Mutating an antibody Fv against a Paenibacillus protein

The starting design is an antibody Fv, modelled with its heavy chain against an acidic loop of the target and its light chain across a nonpolar stretch. The target is an integron-associated effector binding protein domain-containing protein from Paenibacillus, or possibly one domain of it. All structures and binding changes here are computed predictions, not observations.

Target: MFKVFQVGEESEFIVAATSEEAVDDHWERIGGNDYYETKDAVPVLPINLDAKAKFEQEDGSYKEQSFRDFIGNDFVYQGPQVICWQE

Starting design: VH: QVQLQQSGAELVRPGTSVKMSCKAAGYFSKNAYLGWIKQRPGHGLEWIGDILPSTGKTNYNEKFKVKATLTADTSSVTAYMQLSSLTSEDSAIYYCTRTFQLRIDYWGQGTLVTVSA VL: DIVMTQSPSSLAMSVGQKVTLSCKSSQSVYVELYDGYNVAWYQQKPGQSPKMLVYFATLRASGVPDRFIGSGSGTDFTLTISSVQAEDLADYFCQQGAKLPPTFGAGTKLELK

In silico complex, binder last:
Amino acid sequence: MFKVFQVGEESEFIVAATSEEAVDDHWERIGGNDYYETKDAVPVLPINLDAKAKFEQEDGSYKEQSFRDFIGNDFVYQGPQVICWQE
Amino acid sequence: QVQLQQSGAELVRPGTSVKMSCKAAGYFSKNAYLGWIKQRPGHGLEWIGDILPSTGKTNYNEKFKVKATLTADTSSVTAYMQLSSLTSEDSAIYYCTRTFQLRIDYWGQGTLVTVSA
Amino acid sequence: DIVMTQSPSSLAMSVGQKVTLSCKSSQSVYVELYDGYNVAWYQQKPGQSPKMLVYFATLRASGVPDRFIGSGSGTDFTLTISSVQAEDLADYFCQQGAKLPPTFGAGTKLELK
């Protein structure tokens, strides 16, 4: 069971079970520095998995698809991880 | 964590122009906009427009499209707003704002503009 | 433009009382990406800049006390202050960010009795 969260000032998209886990993952990688005063200052918003966005492909082109389709049906959730970020 | 520092108050005459500034101190996301909001008694808060400092992309409220010109200096993360052809209706406090992930989350201290004959 | 209608325009309260502020949008403020309503609430004390209390209708901003509770759906939104404190005396504005231009309610002035 996982959800997707938009996390941090660089807009990482993190799969996690809860928003707290997504923020903790982000915090452990770049938190505890001058970016944020405290962990609760880290911006976080849940993402609608069925919302469409444009995702960059290996050849540099863009494909409009849902986050659910981008992650794929064969994805195995093994804890919080970044799946993409906004450029 | 983001601090927006605005330029000082302006006392100006009708028909002139004024240019004010807003500098972001601290970390500033390349995906965040700097924007401007007008506040005066009896008229509430009015969004003027914003600019993406990383690219110079602007969005304007149609109501202010002729009145206001937004520019930015990417290297110092500073936005500028020029108001032209000033009238008494332009007397207001102008707030600089940051918009990130569709929310206006930080506000500067405001720049008071007084247009007086 | 989306019109944001706030009520009441003012009220006076005693410390410790519960207050509920209303905000209604003239159009949908739903944002599909977040499956949520892009309504924010701001507090403005005399002589100060506005401060965000709530965003996306229900999410409390960093450092905002638990007594500030945003709720609502569709076009009807509320800000509840569960137990008013003296420092809560301010103007309160709702704002939609779902469509350009972002628009604000006319505000509610909260005064101490």

H: and L: mark the binder's heavy and light chains, each numbered sequentially, and unprefixed residues belong to the target. H:Tyr27, H:Ser29, H:Arg98 and H:Phe100 gather around Glu9. L:Leu33 and L:Tyr34 rest on Ile47, while several side chains meet Leu45.

1. Would H:S29K with L:D35Q make predicted binding worse or better? Far worse. H:Ser29 hydrogen-bonds to the backbone of Glu9, and L:Asp35 rests against Asn48. Lysine might seem to suit a glutamate, but it lacks serine's short reach to the backbone. The mutant has no reliable pose, so the cause stays uncertain.

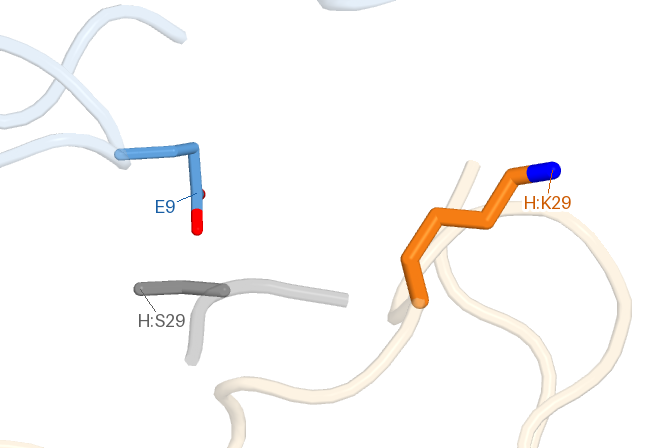
H:S29K near Glu9, overlaid on the earlier pose, with the old side chain gray, the new one orange and target residues blue, as in all close-ups. Dashes in these pictures mark polar contacts in a single prediction; a bond that most other predictions lack is treated as absent in the text.

2. What binding outcome is expected from H:F28I, L:L33F and L:S62G? Likely an improvement, and all three carry forward. L:Phe33 keeps leucine's contacts with Ile47, Phe67 and the Asn48 backbone and adds Ala51, so the ring may fill this nonpolar patch better. H:Ile28, like its predecessor, makes no lasting contact, and L:Gly62 gives up Ala41. Elsewhere, H:Arg103 reaches Pro43 and L:Tyr55 hydrogen-bonds to the Val44 backbone.

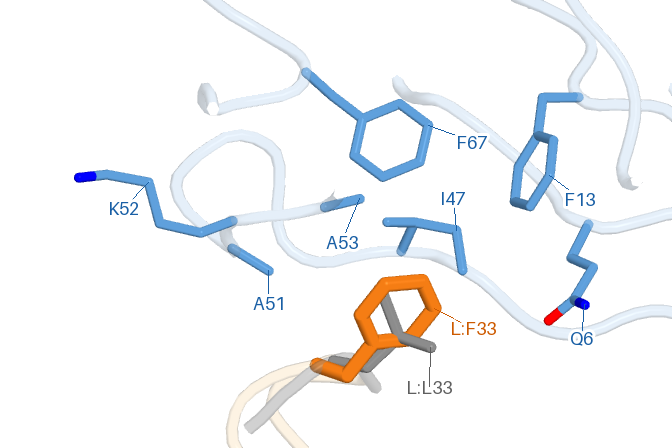
L:L33F with Phe13, Ile47, Ala51 and Phe67.

3. True or false: H:N31T with L:Y34E weakens predicted binding? True, and greatly. H:Asn31 only grazes Gln86, but L:Tyr34 hydrogen-bonds to Gln6 and lies against Leu45 and Ile47. No dependable pose emerges, plausibly because a charged glutamate suits those nonpolar neighbors poorly.

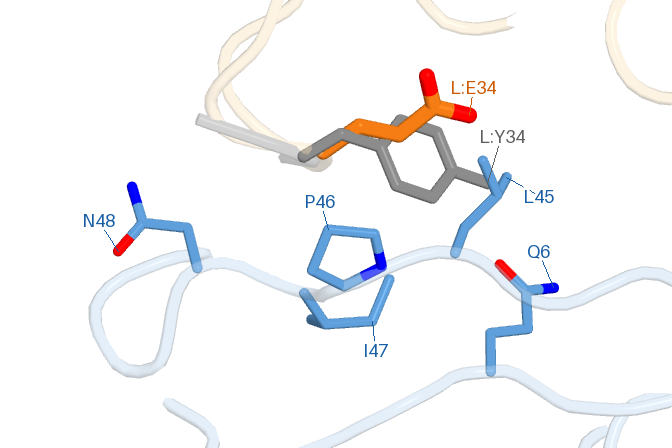
L:Y34E with Gln6, Leu45 and Ile47.

4. Any predicted binding penalty from H:Q101N with L:F33I? Yes, a large one. Asparagine shortens the side chain that reaches Gln6 and Leu45, while isoleucine puts a branched group where a ring meets Ile47, Ala51 and Phe67. Either could spoil the fit, and the model cannot place the mutant with confidence.

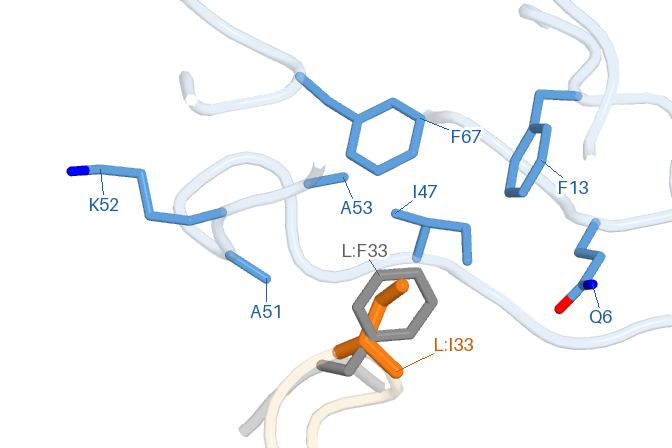
L:F33I with Ile47, Ala51 and Phe67.

5. Are H:Q101V, H:R103V and L:Y34M together enhancing, neutral or detrimental for computed affinity? Strongly detrimental. H:Val101 retains Gln6 and Leu45, but H:Val103 loses Pro43. L:Met34 still covers Leu45 and Ile47 yet loses Gln6 and its hydrogen bond, suggesting that nonpolar bulk alone may not replace tyrosine.

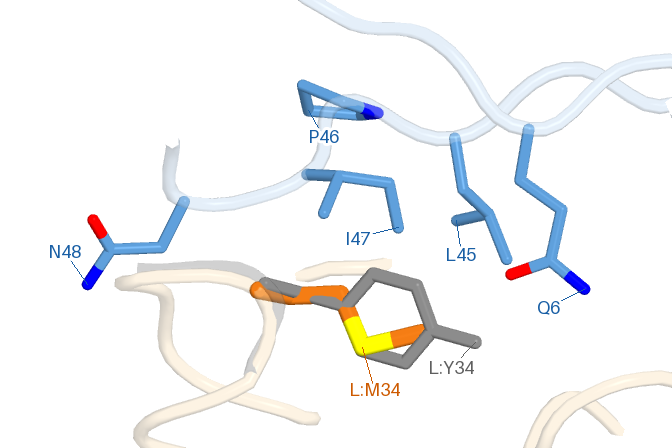
L:Y34M with Gln6, Leu45 and Ile47.

6. Would H:S29K, L:Y34L and L:G62R make modelled binding worse or better? Much worse, with no trustworthy pose. The side chains that hydrogen-bond to the Glu9 backbone and Gln6 are both replaced. Any attraction between the new arginine and nearby Asp40 apparently cannot compensate.

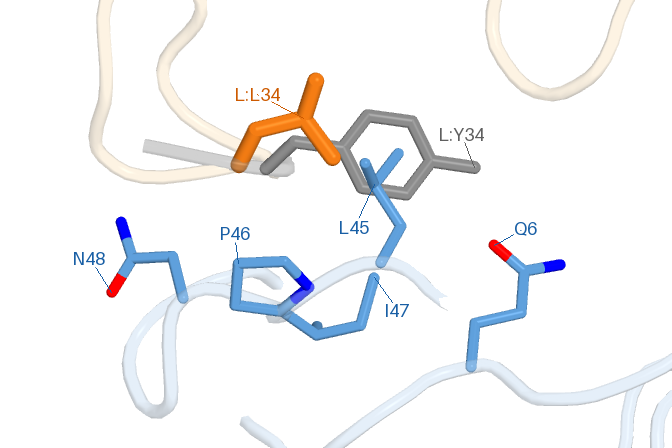
L:Y34L with Gln6, Leu45 and Ile47.

7. How is binding expected to fare with H:Y27E and H:R98H? It is likely impaired. H:Tyr27 contacts Glu9 and hydrogen-bonds to Glu10, whereas H:Glu27 lies against Tyr35 and the like-charged Asp34. H:His98 only brushes Glu9, losing arginine's salt bridge. Both mutations seem ill matched to an acidic surface.

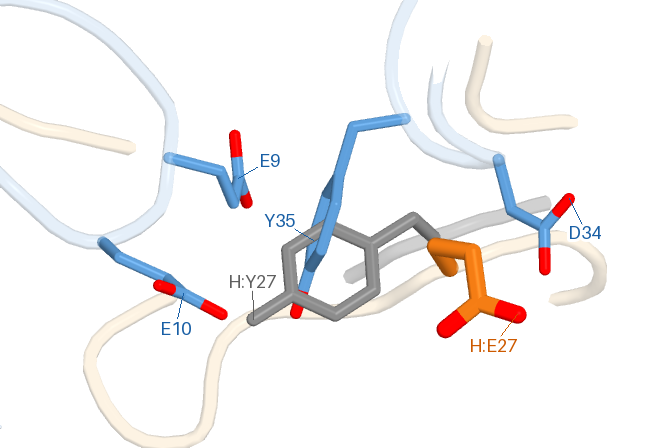
H:Y27E with Glu9, Glu10, Asp34 and Tyr35.

8. True or false: H:R103T, L:Y30R and L:D35N weaken predicted binding? True, by a wide margin. Beforehand, H:Arg103 lies against Pro43, L:Asp35 rests on Asn48, and L:Tyr30 just grazes it. Threonine may be too short to reach, but without a credible pose the contacts cannot explain the drop.

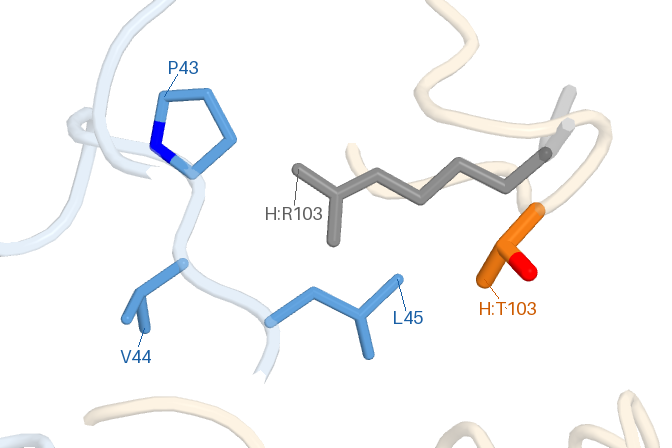
H:R103T with Pro43, Val44 and Leu45.

9. Does the model find any binding penalty from L:Y34S, L:F56L and L:G62T? Yes, a heavy one. Small L:Ser34 loses Gln6 and Ile47 and hardly reaches Leu45. L:Leu56 keeps Leu45 and adds Pro46, and L:Thr62 meets Asp40, but the pose shifts and H:Tyr27 leaves Glu9 and Glu10. Losing the light-chain rings may unsettle the whole interface.

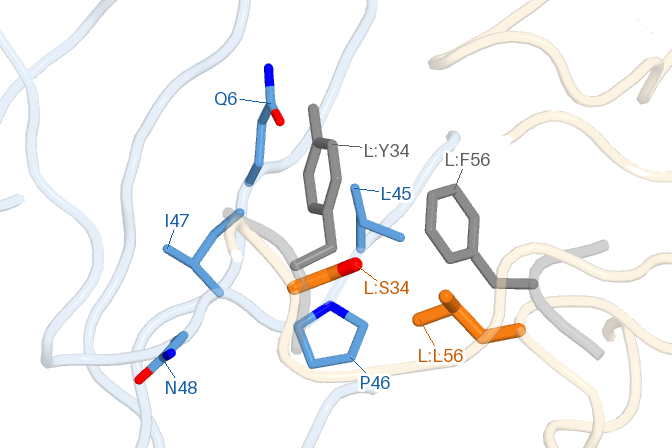
L:Y34S and L:F56L with Gln6, Leu45, Pro46 and Ile47.

10. How do H:N31E, L:Y55H and L:L59F affect predicted affinity? They enhance it, giving a new best design so far. L:Phe59 sits against Leu45 and Pro46, which leucine scarcely reaches, and this nonpolar cover may explain the gain. It comes although L:His55, still on Leu45, loses the Val44 hydrogen bond and H:Arg103 leaves Pro43. H:Glu31 stays peripheral, grazing Glu87.

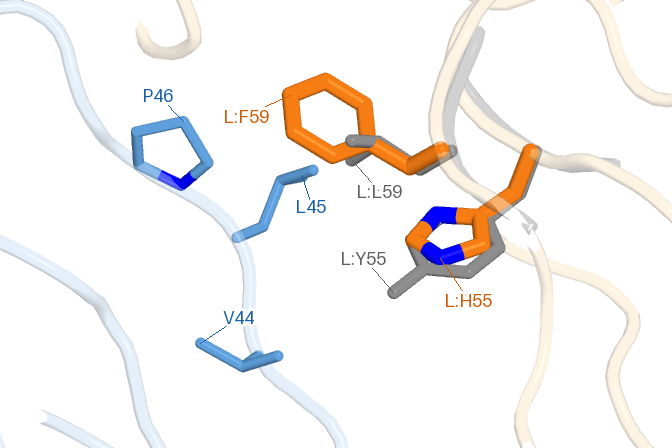
L:Y55H and L:L59F with Val44, Leu45 and Pro46.

11. Would H:R103D, L:Y30R and L:D35I make computed binding worse or better? Worse. L:Ile35 keeps Asn48 and adds Ile47 and Pro46, including a backbone hydrogen bond, while L:Arg30 makes no lasting contact. However, Leu45 loses both H:Arg103 and L:Phe59, which may outweigh those gains.

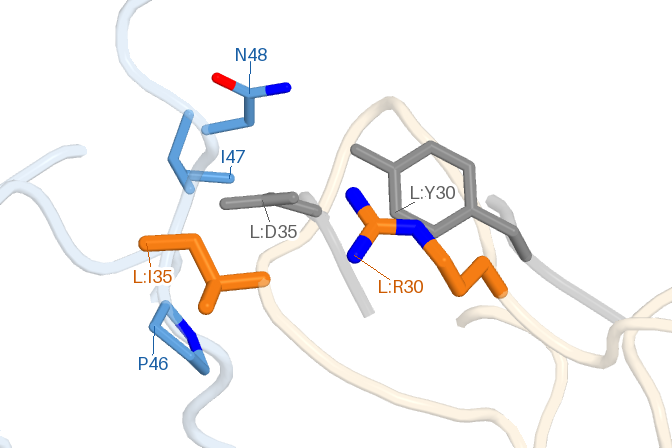
L:D35I and L:Y30R with Pro46, Ile47 and Asn48.

12. What is the expected outcome of L:E32L with L:Y34L? Binding is likely much impaired, and no convincing pose appears. L:Glu32 bonds to Asn48 through its backbone, which leucine could also do. Suspicion therefore leans toward position 34, where leucine offers neither a ring nor a hydroxyl for Gln6.

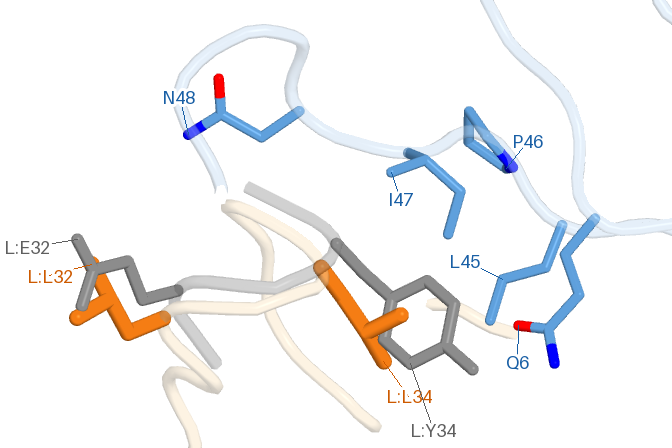
L:Y34L and L:E32L with Gln6, Leu45, Ile47 and Asn48.

13. True or false: H:A32S with L:V31I weakens predicted binding? False; it improves, and both are kept. Neither original residue holds a contact, and of the replacements only H:Ser32 brushes the target, at Glu9. H:Tyr27 gains Tyr36 and H:Ser29 adds a hydrogen bond to Glu9, so the benefit may come indirectly from loop positioning.

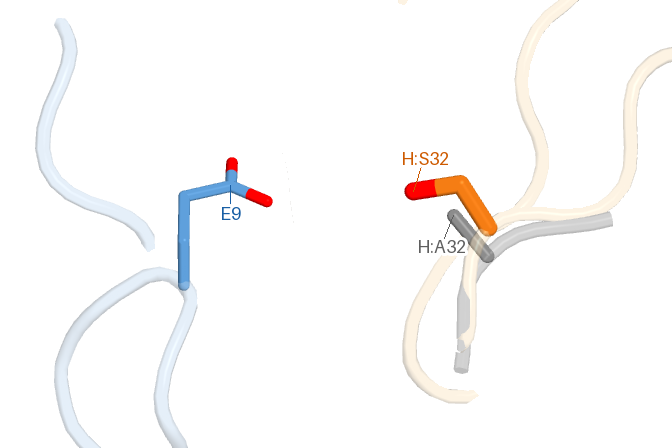
H:A32S with Glu9.

14. Any modelled binding penalty from L:Y34K, L:D35L and L:G62N? Yes, a severe one, with no reliable pose. Lysine brings charge to where tyrosine covers Leu45 and Ile47, a plausible mismatch. The mutations beside Asn48 and Asp40 may also contribute.

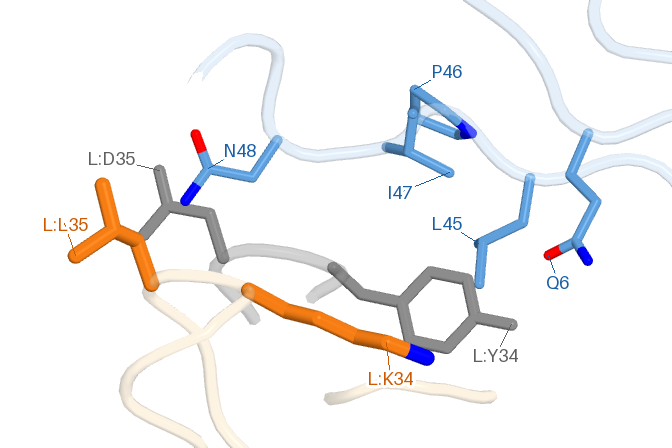
L:Y34K and L:D35L, overlaid on the earlier pose, with Gln6, Leu45, Ile47 and Asn48.

15. Are H:Y27N and H:F100Q together enhancing, neutral or detrimental for predicted affinity? Detrimental. H:Asn27 touches Asp34 and Tyr35 but loses Glu9, Glu10 and Tyr36. H:Gln100 gives up Pro43 and hydrogen-bonds to the Glu9 backbone, while H:Ser29 loses its own bond there. New polar contacts, including H:Gln101 to Gly8, seem not to repay the loss of two rings.

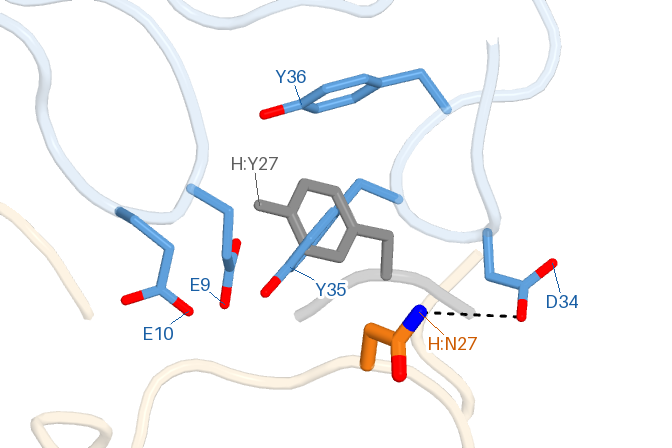
H:Y27N with Glu9, Glu10, Asp34, Tyr35 and Tyr36.

The best design overall is mutant 13, predicted to bind far better than the start, with a confidently modelled interface. It carries H:F28I, H:N31E, H:A32S, L:V31I, L:L33F, L:Y55H, L:L59F and L:S62G.

Final design: VH: QVQLQQSGAELVRPGTSVKMSCKAAGYISKESYLGWIKQRPGHGLEWIGDILPSTGKTNYNEKFKVKATLTADTSSVTAYMQLSSLTSEDSAIYYCTRTFQLRIDYWGQGTLVTVSA VL: DIVMTQSPSSLAMSVGQKVTLSCKSSQSVYIEFYDGYNVAWYQQKPGQSPKMLVHFATFRAGGVPDRFIGSGSGTDFTLTISSVQAEDLADYFCQQGAKLPPTFGAGTKLELK

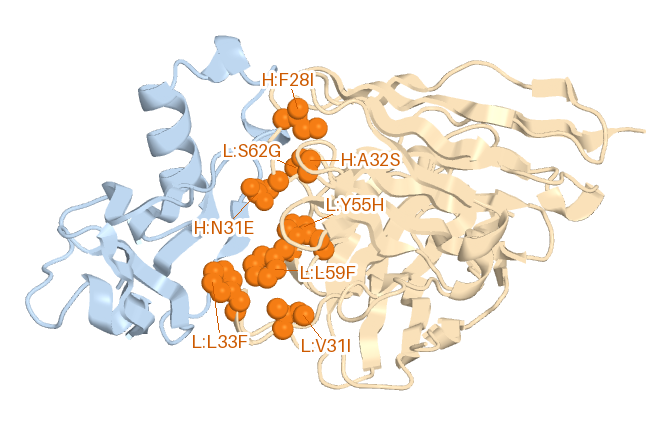
The final complex, with the target pale blue, the binder pale orange and the mutated side chains as orange spheres.

What does this target want? Every mutant combines mutations, so preferences at single positions remain inferences. On the nonpolar side, the predictions favor aromatic rings: L:Phe33 against Phe13, Ile47, Ala51 and Phe67, and L:Phe56 and L:Phe59 over Leu45. They consistently favor L:Tyr34, which pairs nonpolar cover with a hydrogen bond to Gln6. Around Glu9 and Glu10, they favor rings at H:27 and H:100, a small hydrogen-bonding serine at H:29 and arginine's positive charge at H:98. They also favor keeping H:Gln101 by Gln6, H:Arg103 on Leu45 and L:Asp35 by Asn48. They argue against replacing L:Tyr34, placing an acid near Asp34, putting lysine at H:29, or trading the heavy-chain rings for smaller polar groups.